Scientist: The target is the growth inhibitor PemK, from the Rhizobium/Agrobacterium group: MNYPDPVPGLVIRFDYLWDIDHQKGLSTSNKERPCAIVLYTKATNKTLVVPISHSYPEPGQEDYSLEIPPEICAEICLDNDRNWVRVSEVNEFEWPSPELRPRPEDPSRVDYGMVPEAFFLEIRKRLADAVAQHRLGRTKR

The starting antibody Fv, numbered sequentially along each chain, is: VH: QVQLVQSGAEVKKPGSSVKVSCKASGYTFTDYYISWVRQAPGQGLEWIGGIDPKSGETNYNAKFQGRVTITVDKSTTTAYMELSSLRSEDTAVYFCARGYDFNHPLAMGVWGQGTTVTVSS VL: DIQMTQSPSSLSASVGDRVTITCKASQSIGSDLAWYQQKPGKAPKFLIYAAFFSGSGVPDRFSGSGSGTDFTLTISSLQPEDFATYFCQQYYTYPLTFGQGTKLEIK

This is the structural model for those sequences.
Amino acid sequence: MNYPDPVPGLVIRFDYLWDIDHQKGLSTSNKERPCAIVLYTKATNKTLVVPISHSYPEPGQEDYSLEIPPEICAEICLDNDRNWVRVSEVNEFEWPSPELRPRPEDPSRVDYGMVPEAFFLEIRKRLADAVAQHRLGRTKR
Amino acid sequence: QVQLVQSGAEVKKPGSSVKVSCKASGYTFTDYYISWVRQAPGQGLEWIGGIDPKSGETNYNAKFQGRVTITVDKSTTTAYMELSSLRSEDTAVYFCARGYDFNHPLAMGVWGQGTTVTVSS
Amino acid sequence: DIQMTQSPSSLSASVGDRVTITCKASQSIGSDLAWYQQKPGKAPKFLIYAAFFSGSGVPDRFSGSGSGTDFTLTISSLQPEDFATYFCQQYYTYPLTFGQGTKLEIK
């Protein structure tokens, strides 16, 4: 498997571990999902990703999810369903990792496409707000 | 409560060596990268090198490689920087700094108070 | 080695002004940029990491932006305690390098 270069904004398929499951002591996830790379540092090879989900925000948690517009979903080859970026938690790991998974639609690849710059900046802004409020869940893989 | 406390000022002659200490407290010492940075009078900041206390692995600025040695003592949670063959242009304030977090170990989140090293004949 | 060039080298501004300081990298560093504040005789103080995120306890008036090679630090409403020298630093690759500094003087 040839892995792409890790670039902020790149969406990859990843075995994402939810913060709630990590707090319960689980070390494995129950499902692979698209995740957007939000940070990568060459010197340390460290990577941060945010998860993408079809799950609607629970009441009172609407501010922790950012819906991906349908035209962007099409551009980055996500499905025709509604998709949400959860901006309240990240997984942290060194690139590449065993948690990178082949796409079900194209098993030769782990990557989807690039989030457009304007939407990526909104993701970063929401993450910065979560950090400032001490509400960002961080899981080291 | 995270603190980096450095050793006191030093006055040295050209050709000698200096060893500056950086005592860390208030956190798990082995989880955070330690950098050394210097600042000559009226000048900017210059990275000397750093160390991962867990593995002991070091990174040096090529300008200082051969003259600088960075070490840690895990039992005392102290980092050291030794600079040899001192010259007058090594006169500076020397800082230790701790990385911000796991994903940003090279962003310098916490700084020691600085140690003035003066090299004069 | 990645060179970091700040501009301006110095500036004067009044309390309440909006101030911007720029930092240019000699090659792309992604978003691996930090900003520091240093007052005379003191150690640098951490402000911003990843070009954008504020450090703990940093006032909201400080914000960072940029990616690739061009970065800015903005102080939205200058306060008297913001008199200091500001440094950018890349941590994309070794050796870690700093800009030459921008001295901010309050009128």

All structures and effects on binding here are computed, not measured.

What does light F53Y, in CDR-L2, do?

Colleague: It is predicted to impair binding. Neither version can be placed reliably on PemK, so contacts offer no explanation. The start remains the current lead.

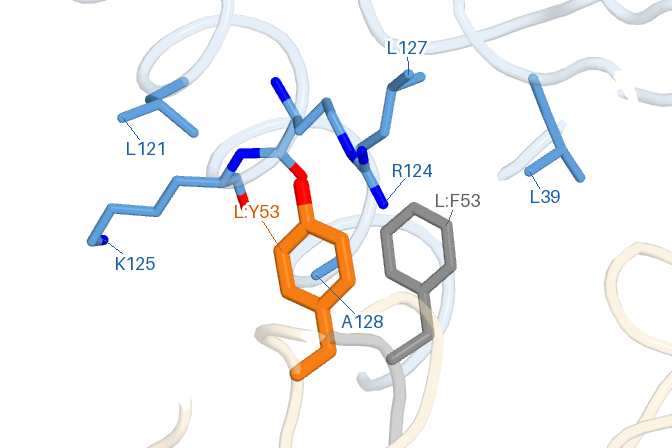
Light F53Y, with the old side chain gray, the new one orange and target residues, including Leu39, Leu127 and Ala128, blue. Here and below, any dashes link polar atoms that lie close in one sampled model; the text counts only contacts that most of the models share.

Scientist: And light F52W, next door?

Colleague: Predicted affinity falls. The binding geometry is still uncertain, so the cost of the larger ring can't be traced.

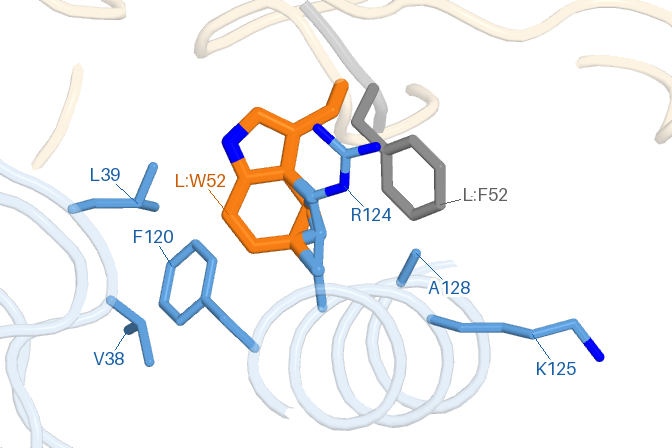
Light F52W with target Leu39, Arg124 and Ala128.

Scientist: What about heavy F102E + L106N, in CDR-H3?

Colleague: The pair underperforms in silico. Two hydrophobic side chains become polar, again without a dependable model of the complex.

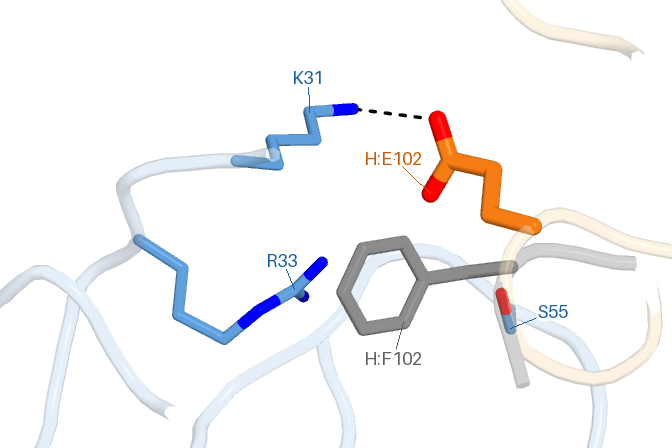
Heavy F102E, with the old binder overlaid on the new pose, and target Lys31, Arg33 and Ser55.

Scientist: Light A51R + Y92R?

Colleague: Predicted binding is reduced. Arginines in CDR-L2 and CDR-L3 leave the placement unresolved, and the start stays.

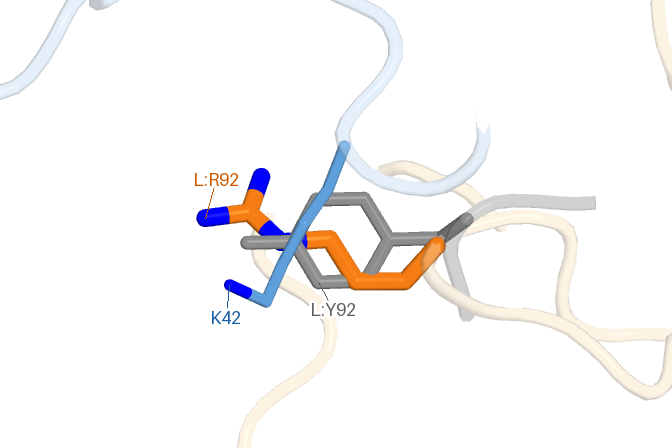
Light Y92R with target Lys42.

Scientist: How does light G30L, in CDR-L1, fare?

Colleague: It is predicted to strengthen binding greatly and becomes the current lead. The complex is now well defined, with light Leu30 resting against target Pro8 and Tyr40. Glycine has no side chain to cover those rings, so leucine probably supplies a hydrophobic anchor.

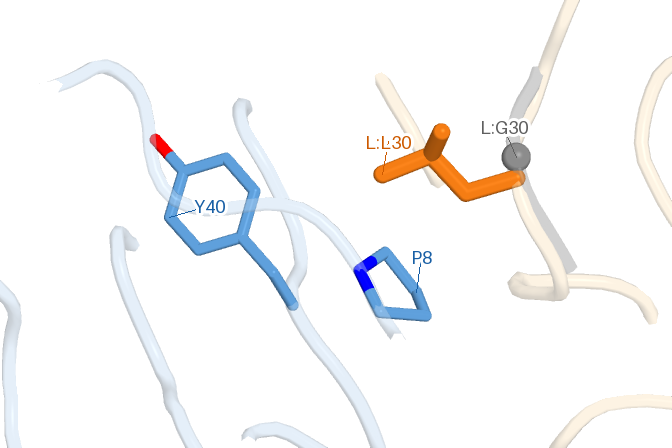
Light G30L with target Pro8 and Tyr40.

Scientist: On that background, light A50V?

Colleague: Predicted affinity falls sharply, so alanine stays. Light Ala50, in CDR-L2, sits against target Leu39, and with valine the antibody loses its defined placement. There may be no room for a branched side chain.

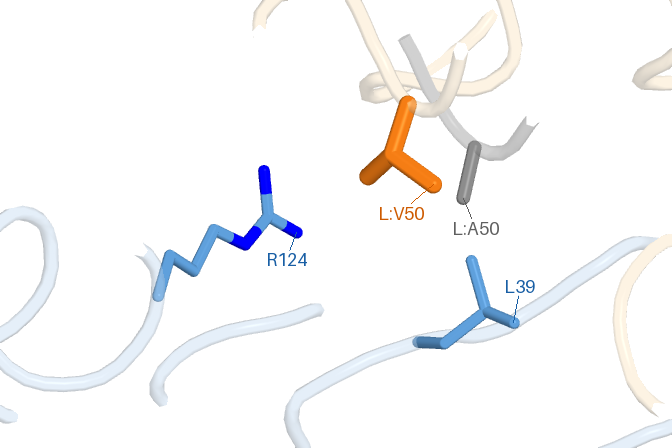
Light A50V with target Leu39 and Arg124.

Scientist: What happens with light Y92N?

Colleague: Predicted binding is improved, and the swap is kept. The tyrosine lies against target Tyr40, Thr41 and Lys42, with backbone-to-backbone hydrogen bonds to Lys42 and Ala43. Asparagine retains only the Ala43 bond. Elsewhere, light Phe53 gains contact with target Leu39, while heavy Asp101 approaches the similarly charged target Glu92. The smaller residue may let the antibody settle differently, but these mixed changes don't clearly explain the gain.

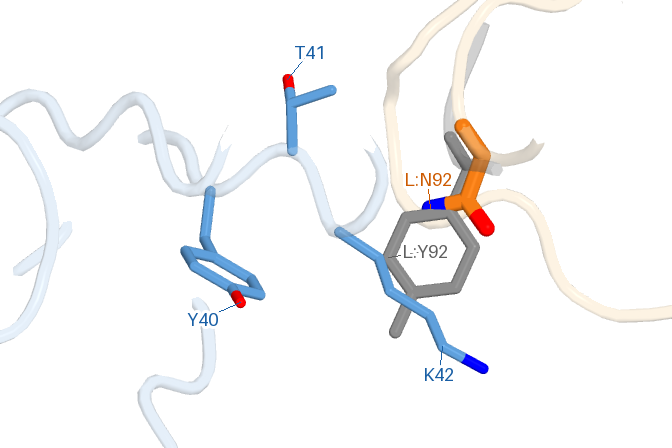
Light Y92N with target Tyr40, Thr41 and Lys42.

Scientist: And a round with heavy F102S + light D32N?

Colleague: It outperforms the current lead in silico and replaces it. Heavy Phe102 leans on target Lys46, Glu92 and Lys140, whereas serine makes a backbone hydrogen bond to Lys46. In CDR-L1, light Asn32 keeps aspartate's packing and hydrogen bond with target Thr41 and adds a bond to the Tyr40 backbone, plausibly because its amide can donate hydrogen. Light Asn92 also bonds to the backbone of target Lys42, and heavy Asp101 no longer crowds target Glu92. Neither swap can take the credit alone.

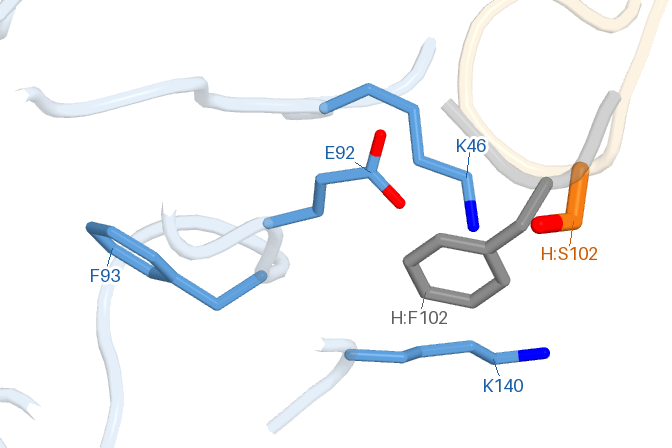
Heavy F102S with target Lys46, Glu92 and Lys140.

Scientist: What does light F52E do?

Colleague: Predicted binding is essentially unchanged, so phenylalanine stays. Its ring touches target Leu39 and Arg124. Glutamate trades Leu39 for Ala128 and forms a salt bridge with Arg124, which may just offset the lost hydrophobic contact.

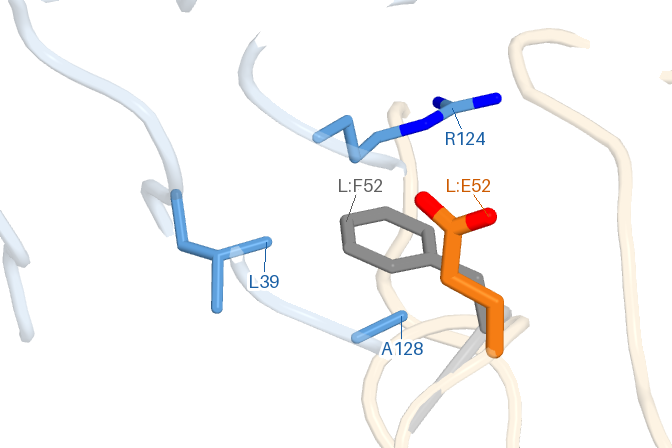
Light F52E with target Leu39, Arg124 and Ala128.

Scientist: And light F52I?

Colleague: Predicted affinity is about level, and the current lead stands. Isoleucine also exchanges target Leu39 for Ala128 while staying against Arg124. The position appears to need neither a ring nor a charge.

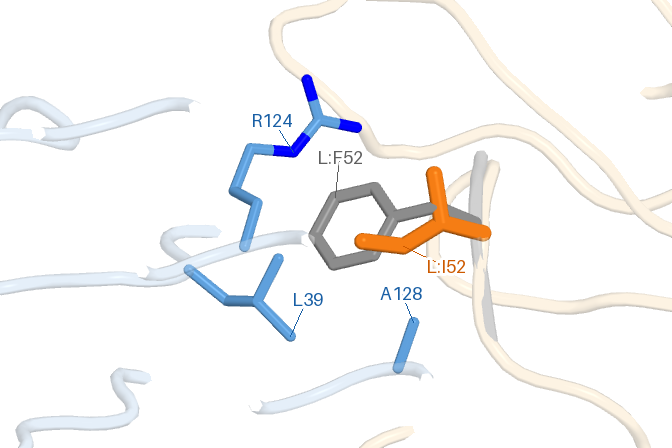
Light F52I with target Leu39, Arg124 and Ala128.

Scientist: How about heavy N103F + light S31D?

Colleague: Predicted binding hardly moves, and neither swap is kept. In CDR-H3, heavy Asn103 touches only target Glu92, while phenylalanine also reaches Leu39, Lys46, Thr47 and Leu48. In CDR-L1, light Ser31 grazes target Leu39 and Arg124, while aspartate forms a salt bridge with Arg124. Light Phe52 and Phe53 gain contacts on the target helix, but Phe53 leaves target Leu39, and light Tyr49 loses its hydrogen bond to target Arg138. Gains and losses seem to cancel.

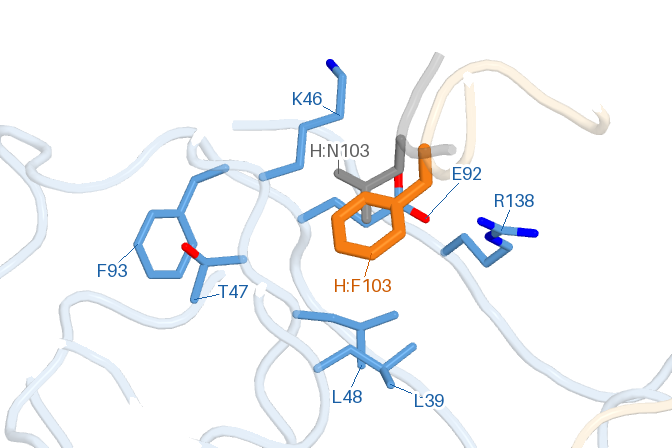
Heavy N103F with target Leu39, Lys46, Thr47, Leu48 and Glu92.

Scientist: Light N32G + Y49W?

Colleague: Together they are predicted to weaken binding severely and are dropped. Glycine gives up light Asn32's hydrogen bonds to target Tyr40 and Thr41. At light framework position 49, tryptophan contacts target Leu39 instead of bonding to Arg138. Heavy Ser102 loses its bond to target Lys46, although heavy Asn103 gains one to target Glu92. The net loss of hydrogen bonds is a likely cause, with each swap's share unknown.

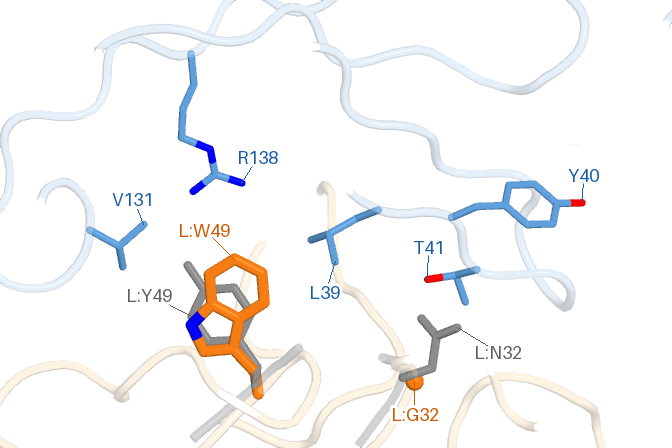
Light N32G + Y49W with target Leu39, Tyr40, Thr41 and Arg138.

Scientist: What about light L30Y + Y49R?

Colleague: Predicted affinity falls, so both are discarded. Light Tyr30 keeps leucine's contacts with target Pro8 and Tyr40 and adds Val7. Light Arg49, however, replaces the hydrogen bond to target Arg138 with a nearby positive charge, and light Phe53 leaves target Leu39. Those costs may outweigh the gains, which include bonds from heavy Ser102 and Asn103 to target Glu92. The round doesn't separate the two swaps.

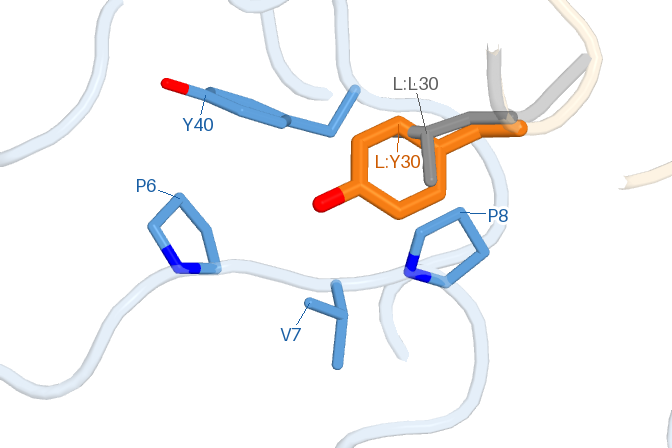
Light L30Y with target Val7, Pro8 and Tyr40.

Scientist: How does heavy N103R do?

Colleague: It underperforms in silico, and asparagine stays. Arginine turns the contact with target Glu92 into a salt bridge and reaches Leu48, but also presses against positively charged Arg138, which loses its bond to light Tyr49. The salt bridge probably can't pay for that disturbance.

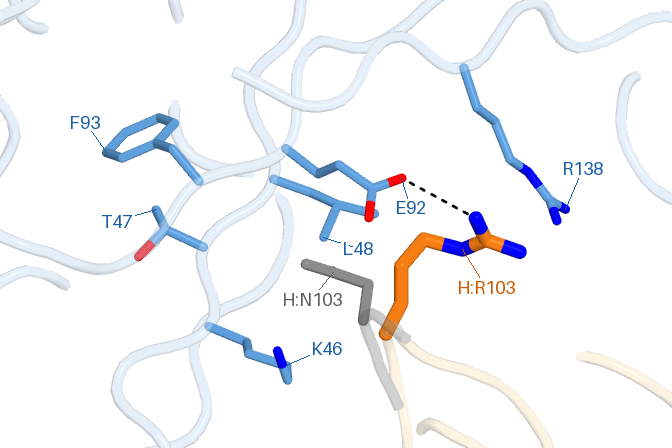
Heavy N103R with target Leu48, Glu92 and Arg138.

Scientist: And heavy L106Y + light Y94K?

Colleague: Predicted binding is greatly reduced, so the current lead holds. Heavy Leu106 touches target Thr44, and tyrosine adds Ala43. In CDR-L3, light Tyr94 rests on that same alanine, whereas lysine finds no lasting partner. Heavy Asn103 gains a bond to target Glu92. Losing the light-chain ring may matter, but so may the extra heavy-chain bulk.

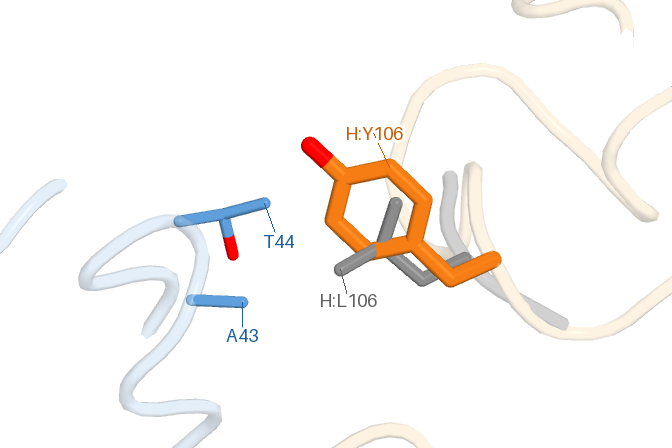
Heavy L106Y with target Ala43 and Thr44.

Scientist: What does light F53Q do?

Colleague: It is predicted to impair binding badly and isn't kept. Light Phe53 spans target Leu39 and the helix residues Leu127, Ala128 and Val131, while glutamine reaches only Ala128. Light Ala50 also leaves target Leu39, and the hydrogen bonds from heavy Ser102 and light Tyr49 vanish. New contacts from heavy Asn103 and His104 don't compensate, suggesting that this hydrophobic patch needs a nonpolar partner.

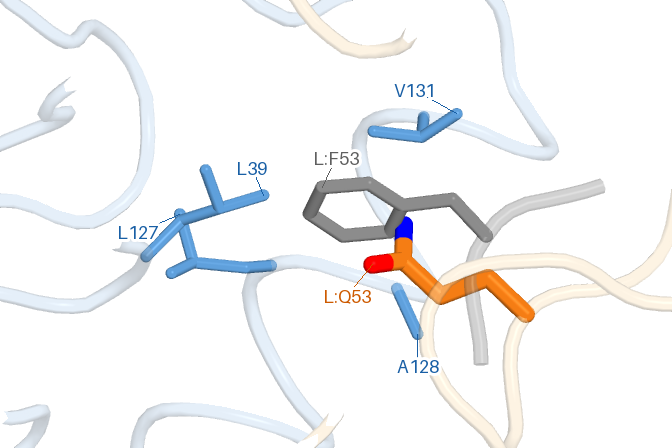
Light F53Q with target Leu39, Leu127, Ala128 and Val131.

Scientist: Heavy N103R + light S31Y?

Colleague: Predicted affinity falls steeply, and the pair is dropped. Heavy Arg103 again pairs with target Glu92 while crowding Arg138. Light Tyr31 covers target Pro8, Phe120 and Arg124, far more than serine does, but heavy Ser102 loses its bond to target Lys46 and light Phe53 leaves target Leu39. The fall exceeds that of heavy N103R alone, so tyrosine seems to add a cost in this pairing.

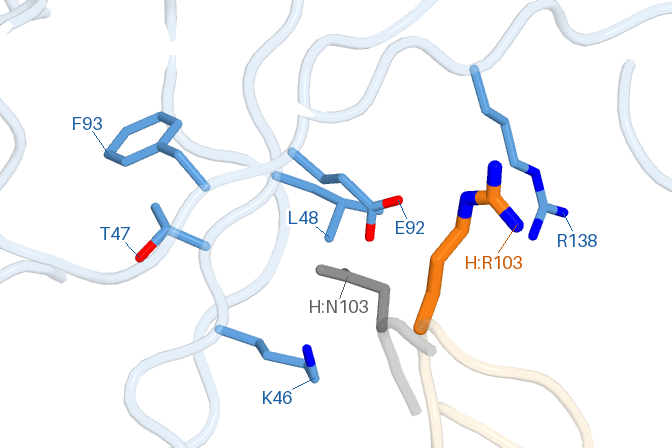
Heavy N103R with target Lys46, Glu92 and Arg138.

Scientist: Which design ranks highest overall?

Colleague: The one carrying light G30L + D32N + Y92N and heavy F102S. It far outperforms the start in silico and has a confidently modelled interface. Its sequence is: VH: QVQLVQSGAEVKKPGSSVKVSCKASGYTFTDYYISWVRQAPGQGLEWIGGIDPKSGETNYNAKFQGRVTITVDKSTTTAYMELSSLRSEDTAVYFCARGYDSNHPLAMGVWGQGTTVTVSS VL: DIQMTQSPSSLSASVGDRVTITCKASQSILSNLAWYQQKPGKAPKFLIYAAFFSGSGVPDRFSGSGSGTDFTLTISSLQPEDFATYFCQQYNTYPLTFGQGTKLEIK

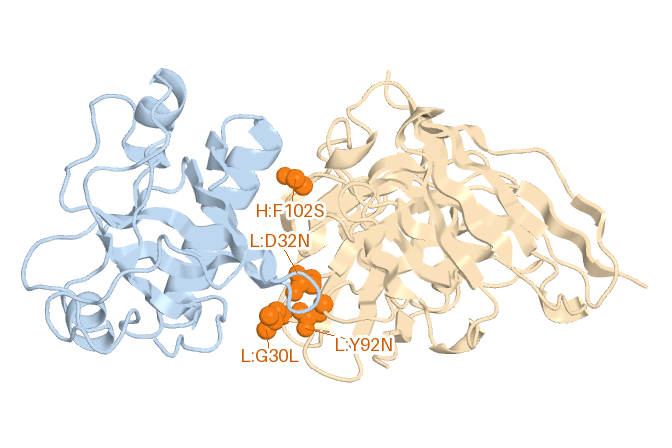
The whole final complex, with the target pale blue, the binder pale orange and side chains that differ from the start as orange spheres.

Scientist: So what does PemK want from a binder?

Colleague: The predictions favor hydrophobic cover from the light chain: Leu30 on target Pro8 and Tyr40, a small Ala50 on target Leu39, and Phe53 between that leucine and the helix. They also favor compact, neutral hydrogen-bonding residues, with light Asn32 and Asn92 along target Tyr40 to Ala43, and heavy Ser102 bonding through its backbone to target Lys46. Light Tyr49 and heavy Asp101 hold target Arg138 by a hydrogen bond and a salt bridge, while light Tyr94 and heavy Leu106 cover the target loop at Ala43 and Thr44. Light position 52 is more forgiving, accepting glutamate or isoleucine, though tryptophan underperforms on the starting background.

The predictions argue against extra bulk at light 50, polarity at light 53 and positive charge beside target Arg138. On the weaker evidence of paired swaps, they also discourage removing light Asn32, Tyr49 or Tyr94. Added contacts bring no predicted benefit in these variants when they displace those anchors.